# Fitting a minibinder to an ArnR1-like winged helix-turn-helix protein

This site asks a binder to cover a largely hydrophobic helical surface, rich in leucine and phenylalanine, without stranding the charges and backbone polar groups around it. The target is an archaeal ArnR1-like winged helix-turn-helix domain-containing protein, and the binder has 65 residues in three helices. Every structure here is a computed model, and every binding outcome is a prediction rather than a measurement.

Target sequence: MKLSKPQSLVLFLLGLFYSEYEKRFAGKPFKPFLNKVDFISFVRSAGLINKGVRALYKNLEFLEKNKLISYKGKSLYFTPKGRKHFNSVYRTVSPFIDVSLEFKTKNILRFLKPVQAKFEK

Starting binder: QESIFEFLYKALKAYVAFLSLTMSDEELRERAKKYAENLSEEEQKEYLALFEKALKEVREARAKQ

Predicted complex (target, then binder):
């Protein structure tokens, strides 16, 4: 299964939350949850929606239908399948964001020059 | 439809928005500088400029909420 770029972005952001939660709560007797409404509100507040909130709901619906996320009570969770896809997206973006660029993506930063000259969407 | 660098910039913005939940702007800039230390001087300037742009856009989007 191949995710669209908007779907990959939603999954990436969700994965950032759960990766950080797992680090902060490793070995503790409880785990935090991410409320669906709060997550949607955060995505909107970060300026990441370029086609309106309806598209975000459709992307979340696609992720759930394909078993990449699940809803349990008020929580939005990764599935094992979703984490595998998140890891793939993370490997694509991590040389660019928060990982040493050791040798593999020296030129990737130049991909972002044209974005500075264009309207963000 | 989106180019790969539009996607990567949006991923950077998502990451900045995520970290800003617990970090001040100064902490975010320090993290970005530390990340960029392994880049050439020219690449460092480009990355930090893009990072500043992303941070500004996240703050502006939040101010509209």
């Amino acid at each position: 299964m191949k995710l669209s770029k908007p779907q990959s972005l939603v999954l990436f952001l969700l994965g950032l939350f759960y990766s950080e939660y797992e680090k902060r709560f490793a070995g503790k007797p409880f785990k935090p949850f991410l409320n669906k409404v709060d997550f949607i509100s955060f995505v909107r507040s970060a300026g990441l929606i370029n086609k309106g909130v309806r598209a975000l709901y459709k992307n979340l619906e696609f992720l759930e239908k394909n078993k990449l996320i699940s809803y349990k009570g008020k929580s939005l969770y990764f599935t094992p399948k979703g984490r595998k896809h998140f890891n793939s997206v993370y490997r694509t973006v991590s040389p660019f964001i928060d990982v040493s660029l050791e040798f593999k993506t020296k030129n990737i930063l130049r991909f972002l020059k044209p974005v500075q000259a264009k309207f963000e969407k | 439809q989106e180019s790969i660098f539009e996607f990567l910039y949006k991923a950077l913005k998502a990451y900045v928005a995520f970290l800003s939940l617990t970090m001040s702007d100064e902490e975010l800039r320090e993290r970005a500088k530390k990340y960029a230390e392994n880049l050439s001087e020219e690449e460092q300037k480009e990355y930090l400029a893009l990072f500043e742009k992303a941070l500004k856009e996240v703050r502006e989007a939040r101010a509209k909420q």

Each mutant is built from, and compared with, the best sequence so far, which I call the working design. Substitutions always refer to the binder.

## 1. Y35F

Binder Y35, in helix 2, rests against target D98 and V99. With Y35F, predicted binding holds, and the working design stays as it is. The phenylalanine meets target F96, I97 and D98, while a salt bridge to target K113 is lost elsewhere. The hydroxyl appears dispensable here.

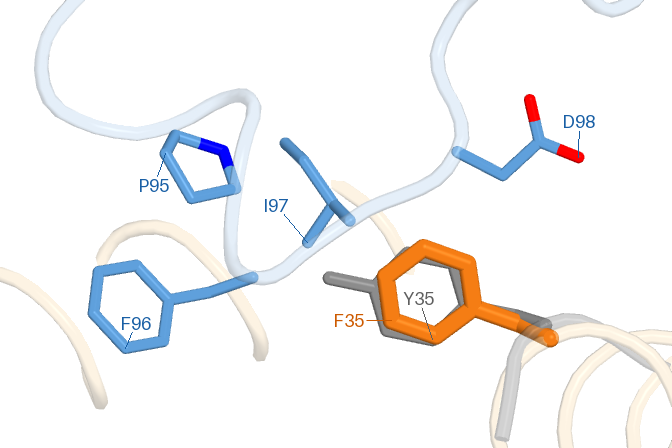
Y35F beside target F96, I97 and D98, with the old side chain gray (overlaid on the new pose), the new one orange and target residues blue. Only one of the repeated predictions is pictured each time, with dashes for its possible hydrogen bonds; some don't hold up in repeat predictions, and the text doesn't count them.

## 2. F5V and Q65E

Binder F5, in helix 1, touches target F111 and V115, and the terminal Q65 touches target S45. For this pair, the model expects binding to hold, and neither is kept. Binder E65 still reaches target S45, but V5 has no stable partner, suggesting that the ring's contacts contribute little.

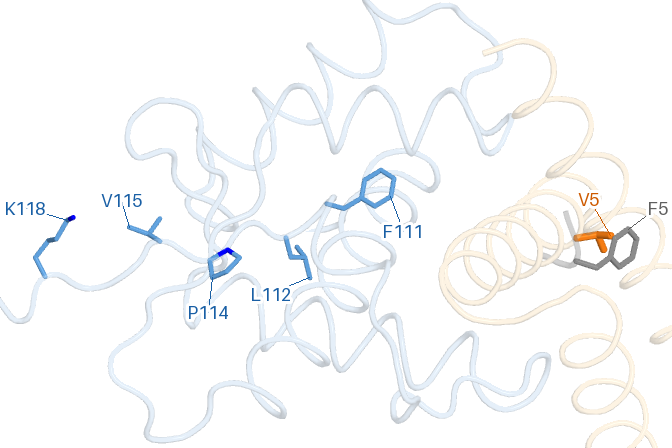
F5V with target F111, P114 and V115.

## 3. S3E, Y15L, R31N and Y47E

Binder S3 grazes target K5, and Y15 lies against target L16, I97 and D98. Target D98 takes a hydrogen bond from that tyrosine and a salt bridge from binder R31. Binder Y47 touches target L109 and hydrogen-bonds to the target's I97 backbone.

The predicted direction for binding is downward, so the set is dropped. The mutant cannot be placed reliably. Removing both polar partners of target D98 is a plausible cost, but no substitution is isolated.

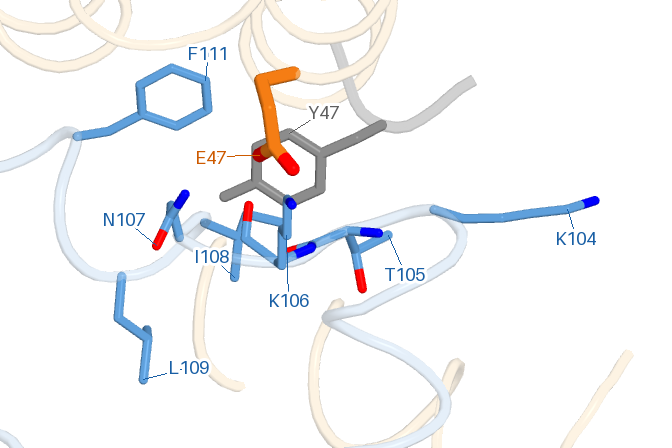
Y47E with target K106, I108 and L109.

## 4. S3W

Binder S3, in the opening loop, makes only glancing contact with target K5. Should S3W be adopted, the target is expected to be held more weakly, so serine stays. No dependable pose emerges. Tryptophan may be too bulky here, though there are no contacts to confirm that.

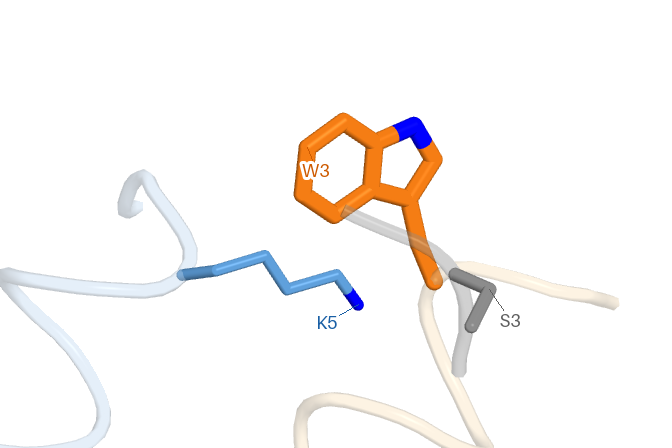
S3W with target K5.

## 5. I4E

Binder I4, at the start of helix 1, just brushes target K5. The computed consequence of I4E is improved binding, and it enters the working design. The glutamate forms a salt bridge with target K5. Giving that lysine a complementary charge probably explains the gain, even though binder E46 loses its bridge to target K113.

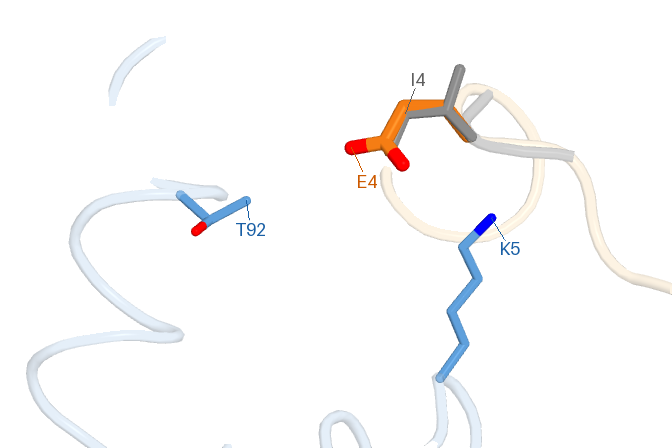
I4E near target K5 and T92, with the old binder overlaid on the new pose.

## 6. V58I and A61S

In binder helix 3, V58 skims target S45 and A46, while A61 sits against target S45. For this pair, the model expects binding to rise, and both are carried forward.

Binder I58 remains marginal, but S61 hydrogen-bonds to the backbone of target S45 and G47. Elsewhere, contacts appear with target L48 and S100. A small hydroxyl suits the backbone groups exposed where a target helix ends, although the two substitutions are not tested separately.

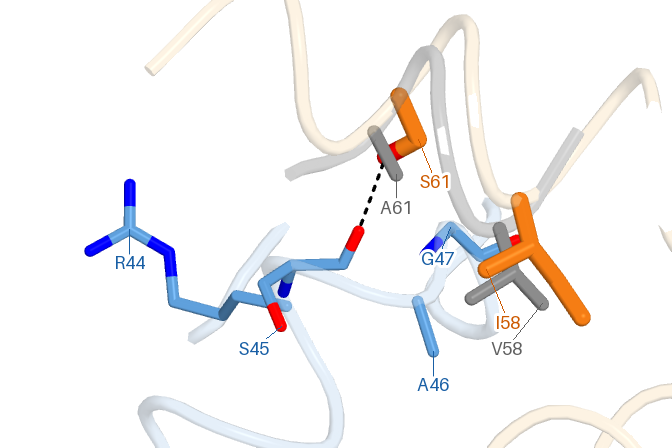
A61S and V58I beside target S45, A46 and G47.

## 7. A11M

Binder A11, in helix 1, faces target F12 and V93. Predicted binding moves upward, and A11M joins the working design. Methionine keeps both neighbours and adds target L9. The pose shifts, bringing binder A14 against target L13 and taking binder F7 away from target L9 and V93. The longer, flexible side chain probably fills hydrophobic space that alanine cannot reach.

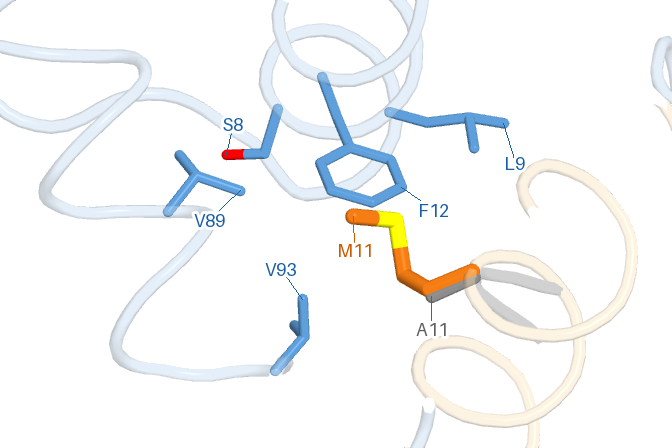
A11M among target L9, F12 and V93, with the old binder overlaid on the new pose.

## 8. F7Y

Binder F7, in helix 1, now lies along target K5 and S8. Should F7Y be adopted, the target is predicted to be held about equally tightly, so the working design is unchanged. Tyrosine keeps the same partners, and its hydroxyl seems to add little. New contacts elsewhere with target F103 and F111 bring no evident benefit.

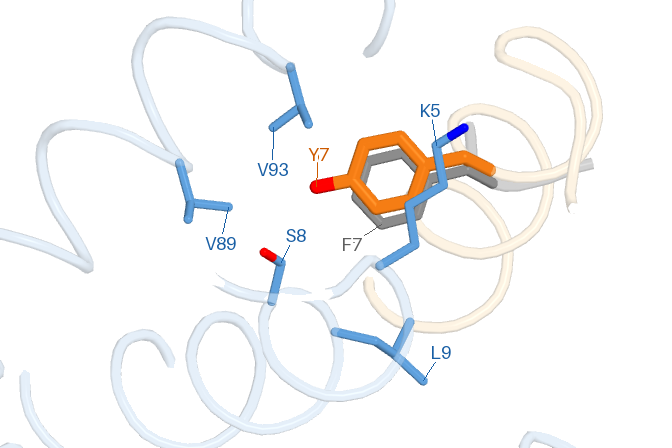
F7Y with target K5, S8 and L9.

## 9. L39K

Binder L39, in the loop after helix 2, only grazes target K106. With L39K, modelled binding holds, and leucine stays. The lysine finds no lasting partner. The pose shifts, with binder Y15 trading target L16 for V99 and the D98 backbone. Position 39 seems peripheral in this design.

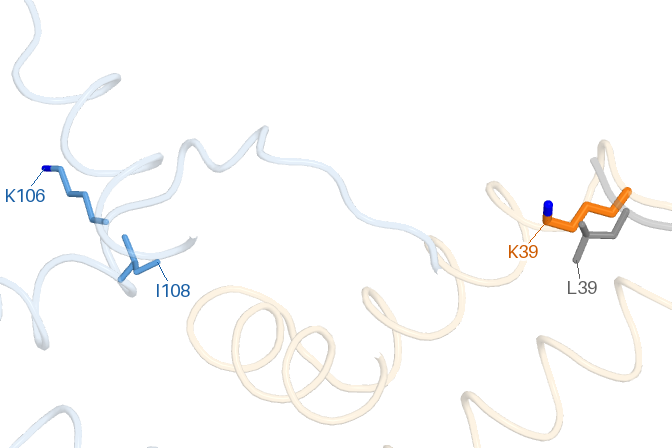
L39K with target K106 and I108.

## 10. F7Y, Y15H, F18Y and Q44R

In binder helix 1, F7 touches target K5 and S8; Y15 touches target F12, L16, I97 and D98; and F18 touches target L16, F17 and E20. Binder Q44, in helix 3, has no consistent partner. For these four, the model expects binding to rise, and all are kept.

In a shifted pose, binder Y18 stays against target L16 and F17 and hydrogen-bonds to the L16 backbone. The smaller binder H15 retains target F12 and L16. Binder Y7 keeps its neighbours, and R44 remains unengaged. The new hydrogen bond and the refit at position 15 are plausible contributors, but neither is isolated.

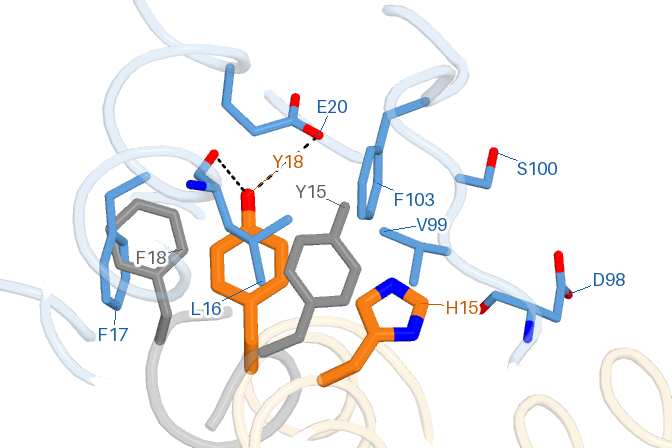
Y15H and F18Y with target L16, F17, E20 and D98.

## 11. L8F, H15Y, Y18F and Y35F

Binder L8 touches target F96, H15 touches target F12 and L16, and Y35 touches target I97 and D98. Binder Y18 meets target L16 and F17 and makes its backbone hydrogen bond. The predicted direction is downward, and the mutant is set aside.

Binder F18 reaches target F103 and I108 but loses the hydrogen bond, while Y15 moves to target I97, D98 and V99. Binder F8 adds target V93, and F35 adds target F96. New contacts evidently need not help. The result fits a preference for histidine at 15, tyrosine at 18 or both, though the other substitutions may contribute.

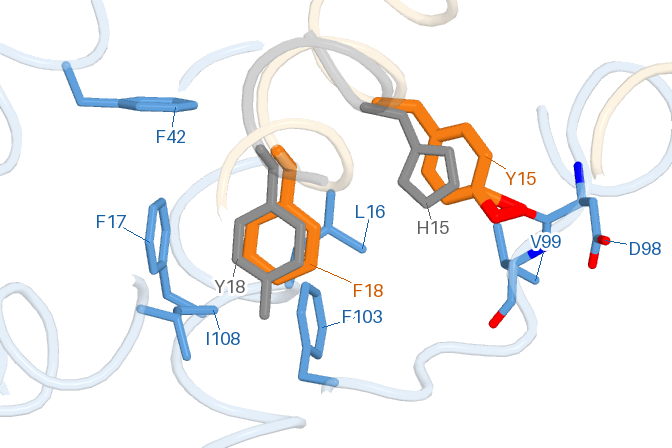
Y18F and H15Y with target L16, F17, D98, V99 and F103.

## 12. L12K, L21E, R31T and R62D

In binder helix 1, L12 covers target I97, and L21 covers target F17 and F42. Binder R31 pairs with target D98, and R62 shares a backbone-to-backbone hydrogen bond with target S45. Should these be adopted, the target is expected to be held far more weakly, so none is kept.

The model settles on no reliable pose. Placing charges against hydrophobic surface while removing a salt bridge is a likely cause, but the blame cannot be divided.

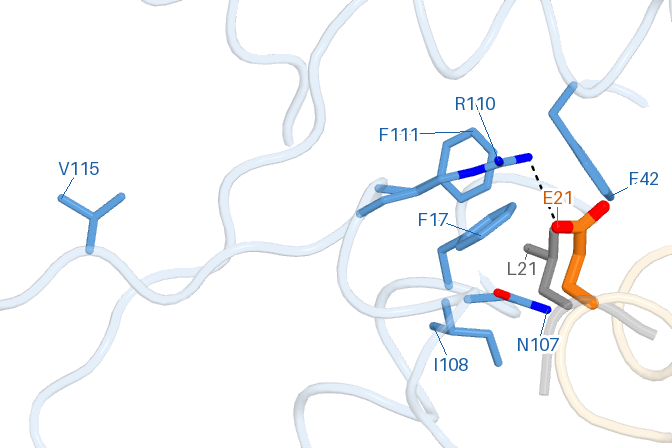
L21E with target F17, F42 and F111.

## 13. E2M

Binder E2, in the opening loop, touches target K5 and hydrogen-bonds to it through its own backbone. With E2M, computed binding holds, and glutamate stays. Methionine preserves both interactions and adds target P6, so the negative charge appears unnecessary.

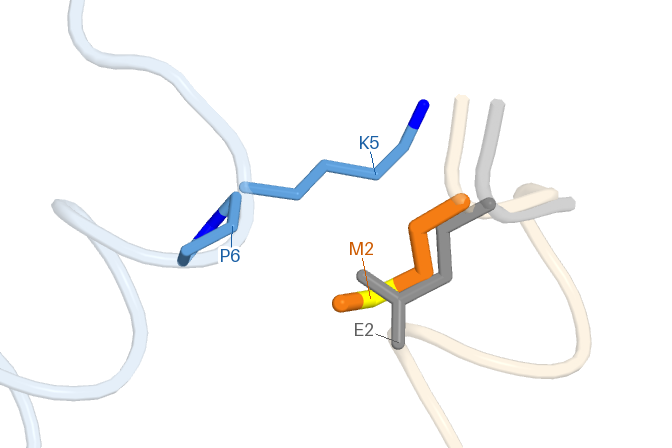
E2M beside target K5 and P6.

## 14. K13R

Binder K13, in helix 1, lies against target L48 and hydrogen-bonds to the target's G47 backbone. For K13R, the model expects binding to fall, so lysine stays. Arginine keeps both interactions, and hydrogen bonds even appear elsewhere, to the backbone of target S100 and R44. The contacts do not explain this loss.

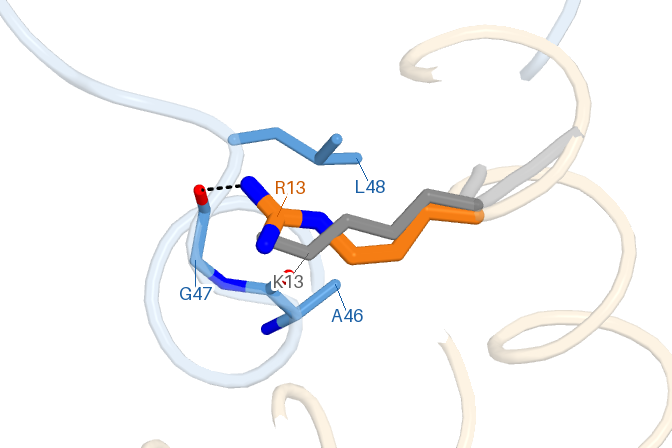
K13R beside target A46, G47 and L48.

## 15. E2D and S61M

Binder E2 engages target K5, while S61 touches target A46 and hydrogen-bonds to the backbone of target S45 and G47. Predicted binding moves sharply downward, and the pair is dropped.

Binder D2 loses stable contact. Binder M61 lies against target S45, A46 and G47 without serine's hydrogen bonds, and neighbouring R62 loses its backbone bond to target S45. Disrupting this polar network is a plausible cause, though E2D may share responsibility.

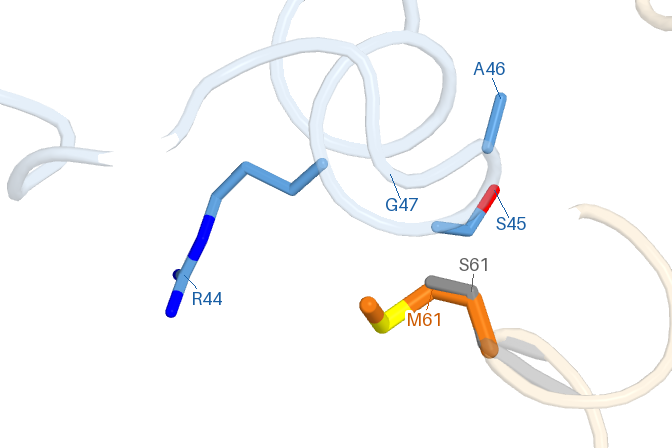
S61M near target S45, A46 and G47, with the old binder overlaid on the new pose.

## 16. L8R and N38S

Binder L8, in helix 1, touches target F96, while N38, in helix 2, has no regular partner. Should the pair be adopted, the target is predicted to be held about as tightly, and neither is kept. Binder R8 still meets target F96, and S38 remains unengaged. Arginine's aliphatic stem may stand in for leucine while its charge stays solvated.

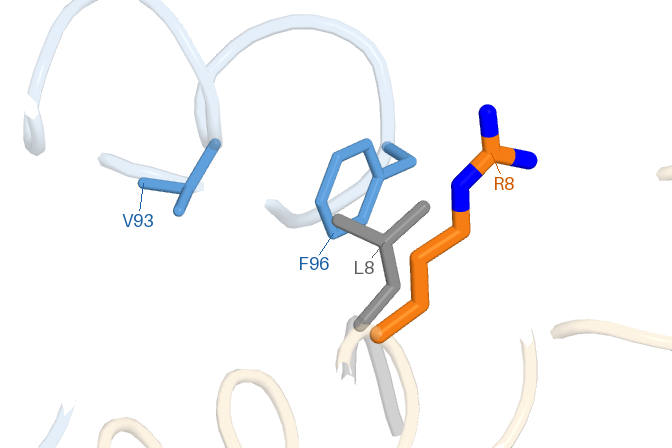
L8R with target V93 and F96.

## What this target wants from a binder

The best design is mutant 10, which carries I4E, F7Y, A11M, Y15H, F18Y, Q44R, V58I and A61S. It is predicted to bind far better than the start, with a confidently modelled interface.

Final binder: QESEFEYLYKMLKAHVAYLSLTMSDEELRERAKKYAENLSEEERKEYLALFEKALKEIRESRAKQ

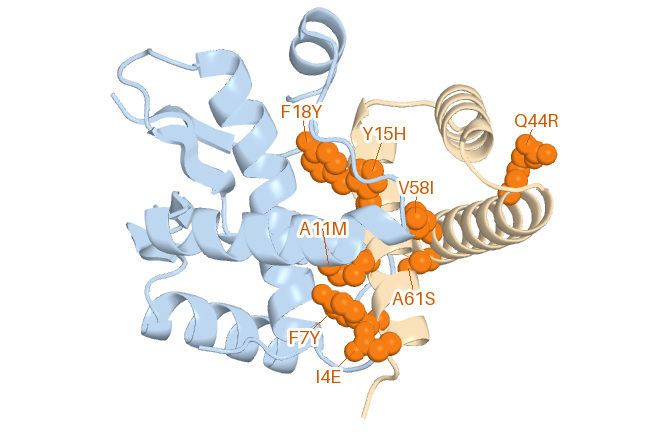
The whole final complex, with the target pale blue, the binder pale orange and side chains that differ from the start as orange spheres.

The predictions favor a largely hydrophobic face on binder helix 1. Methionine at 11 reaches target L9, F12 and V93, while leucines at 12 and 21 cover target I97, F17 and F42. Histidine at 15 and tyrosine at 18, supported only as part of a group, fit around target L16.

Around that face, the predictions favor matched polar partners: glutamate at binder position 4 for target K5, arginine at 31 for target D98, and lysine at 13 and serine at 61 for the target backbone from S45 to G47. Binder positions 5, 7, 35 and 39 tolerate the replacements tried, and position 8 accepts arginine.

The predictions argue directly against tryptophan at 3 and arginine at 13. Less directly, through combined substitutions, they also disfavor charges at 12 and 21, removing the partners of target D98, and trading the small hydroxyl at 61 for hydrophobic bulk.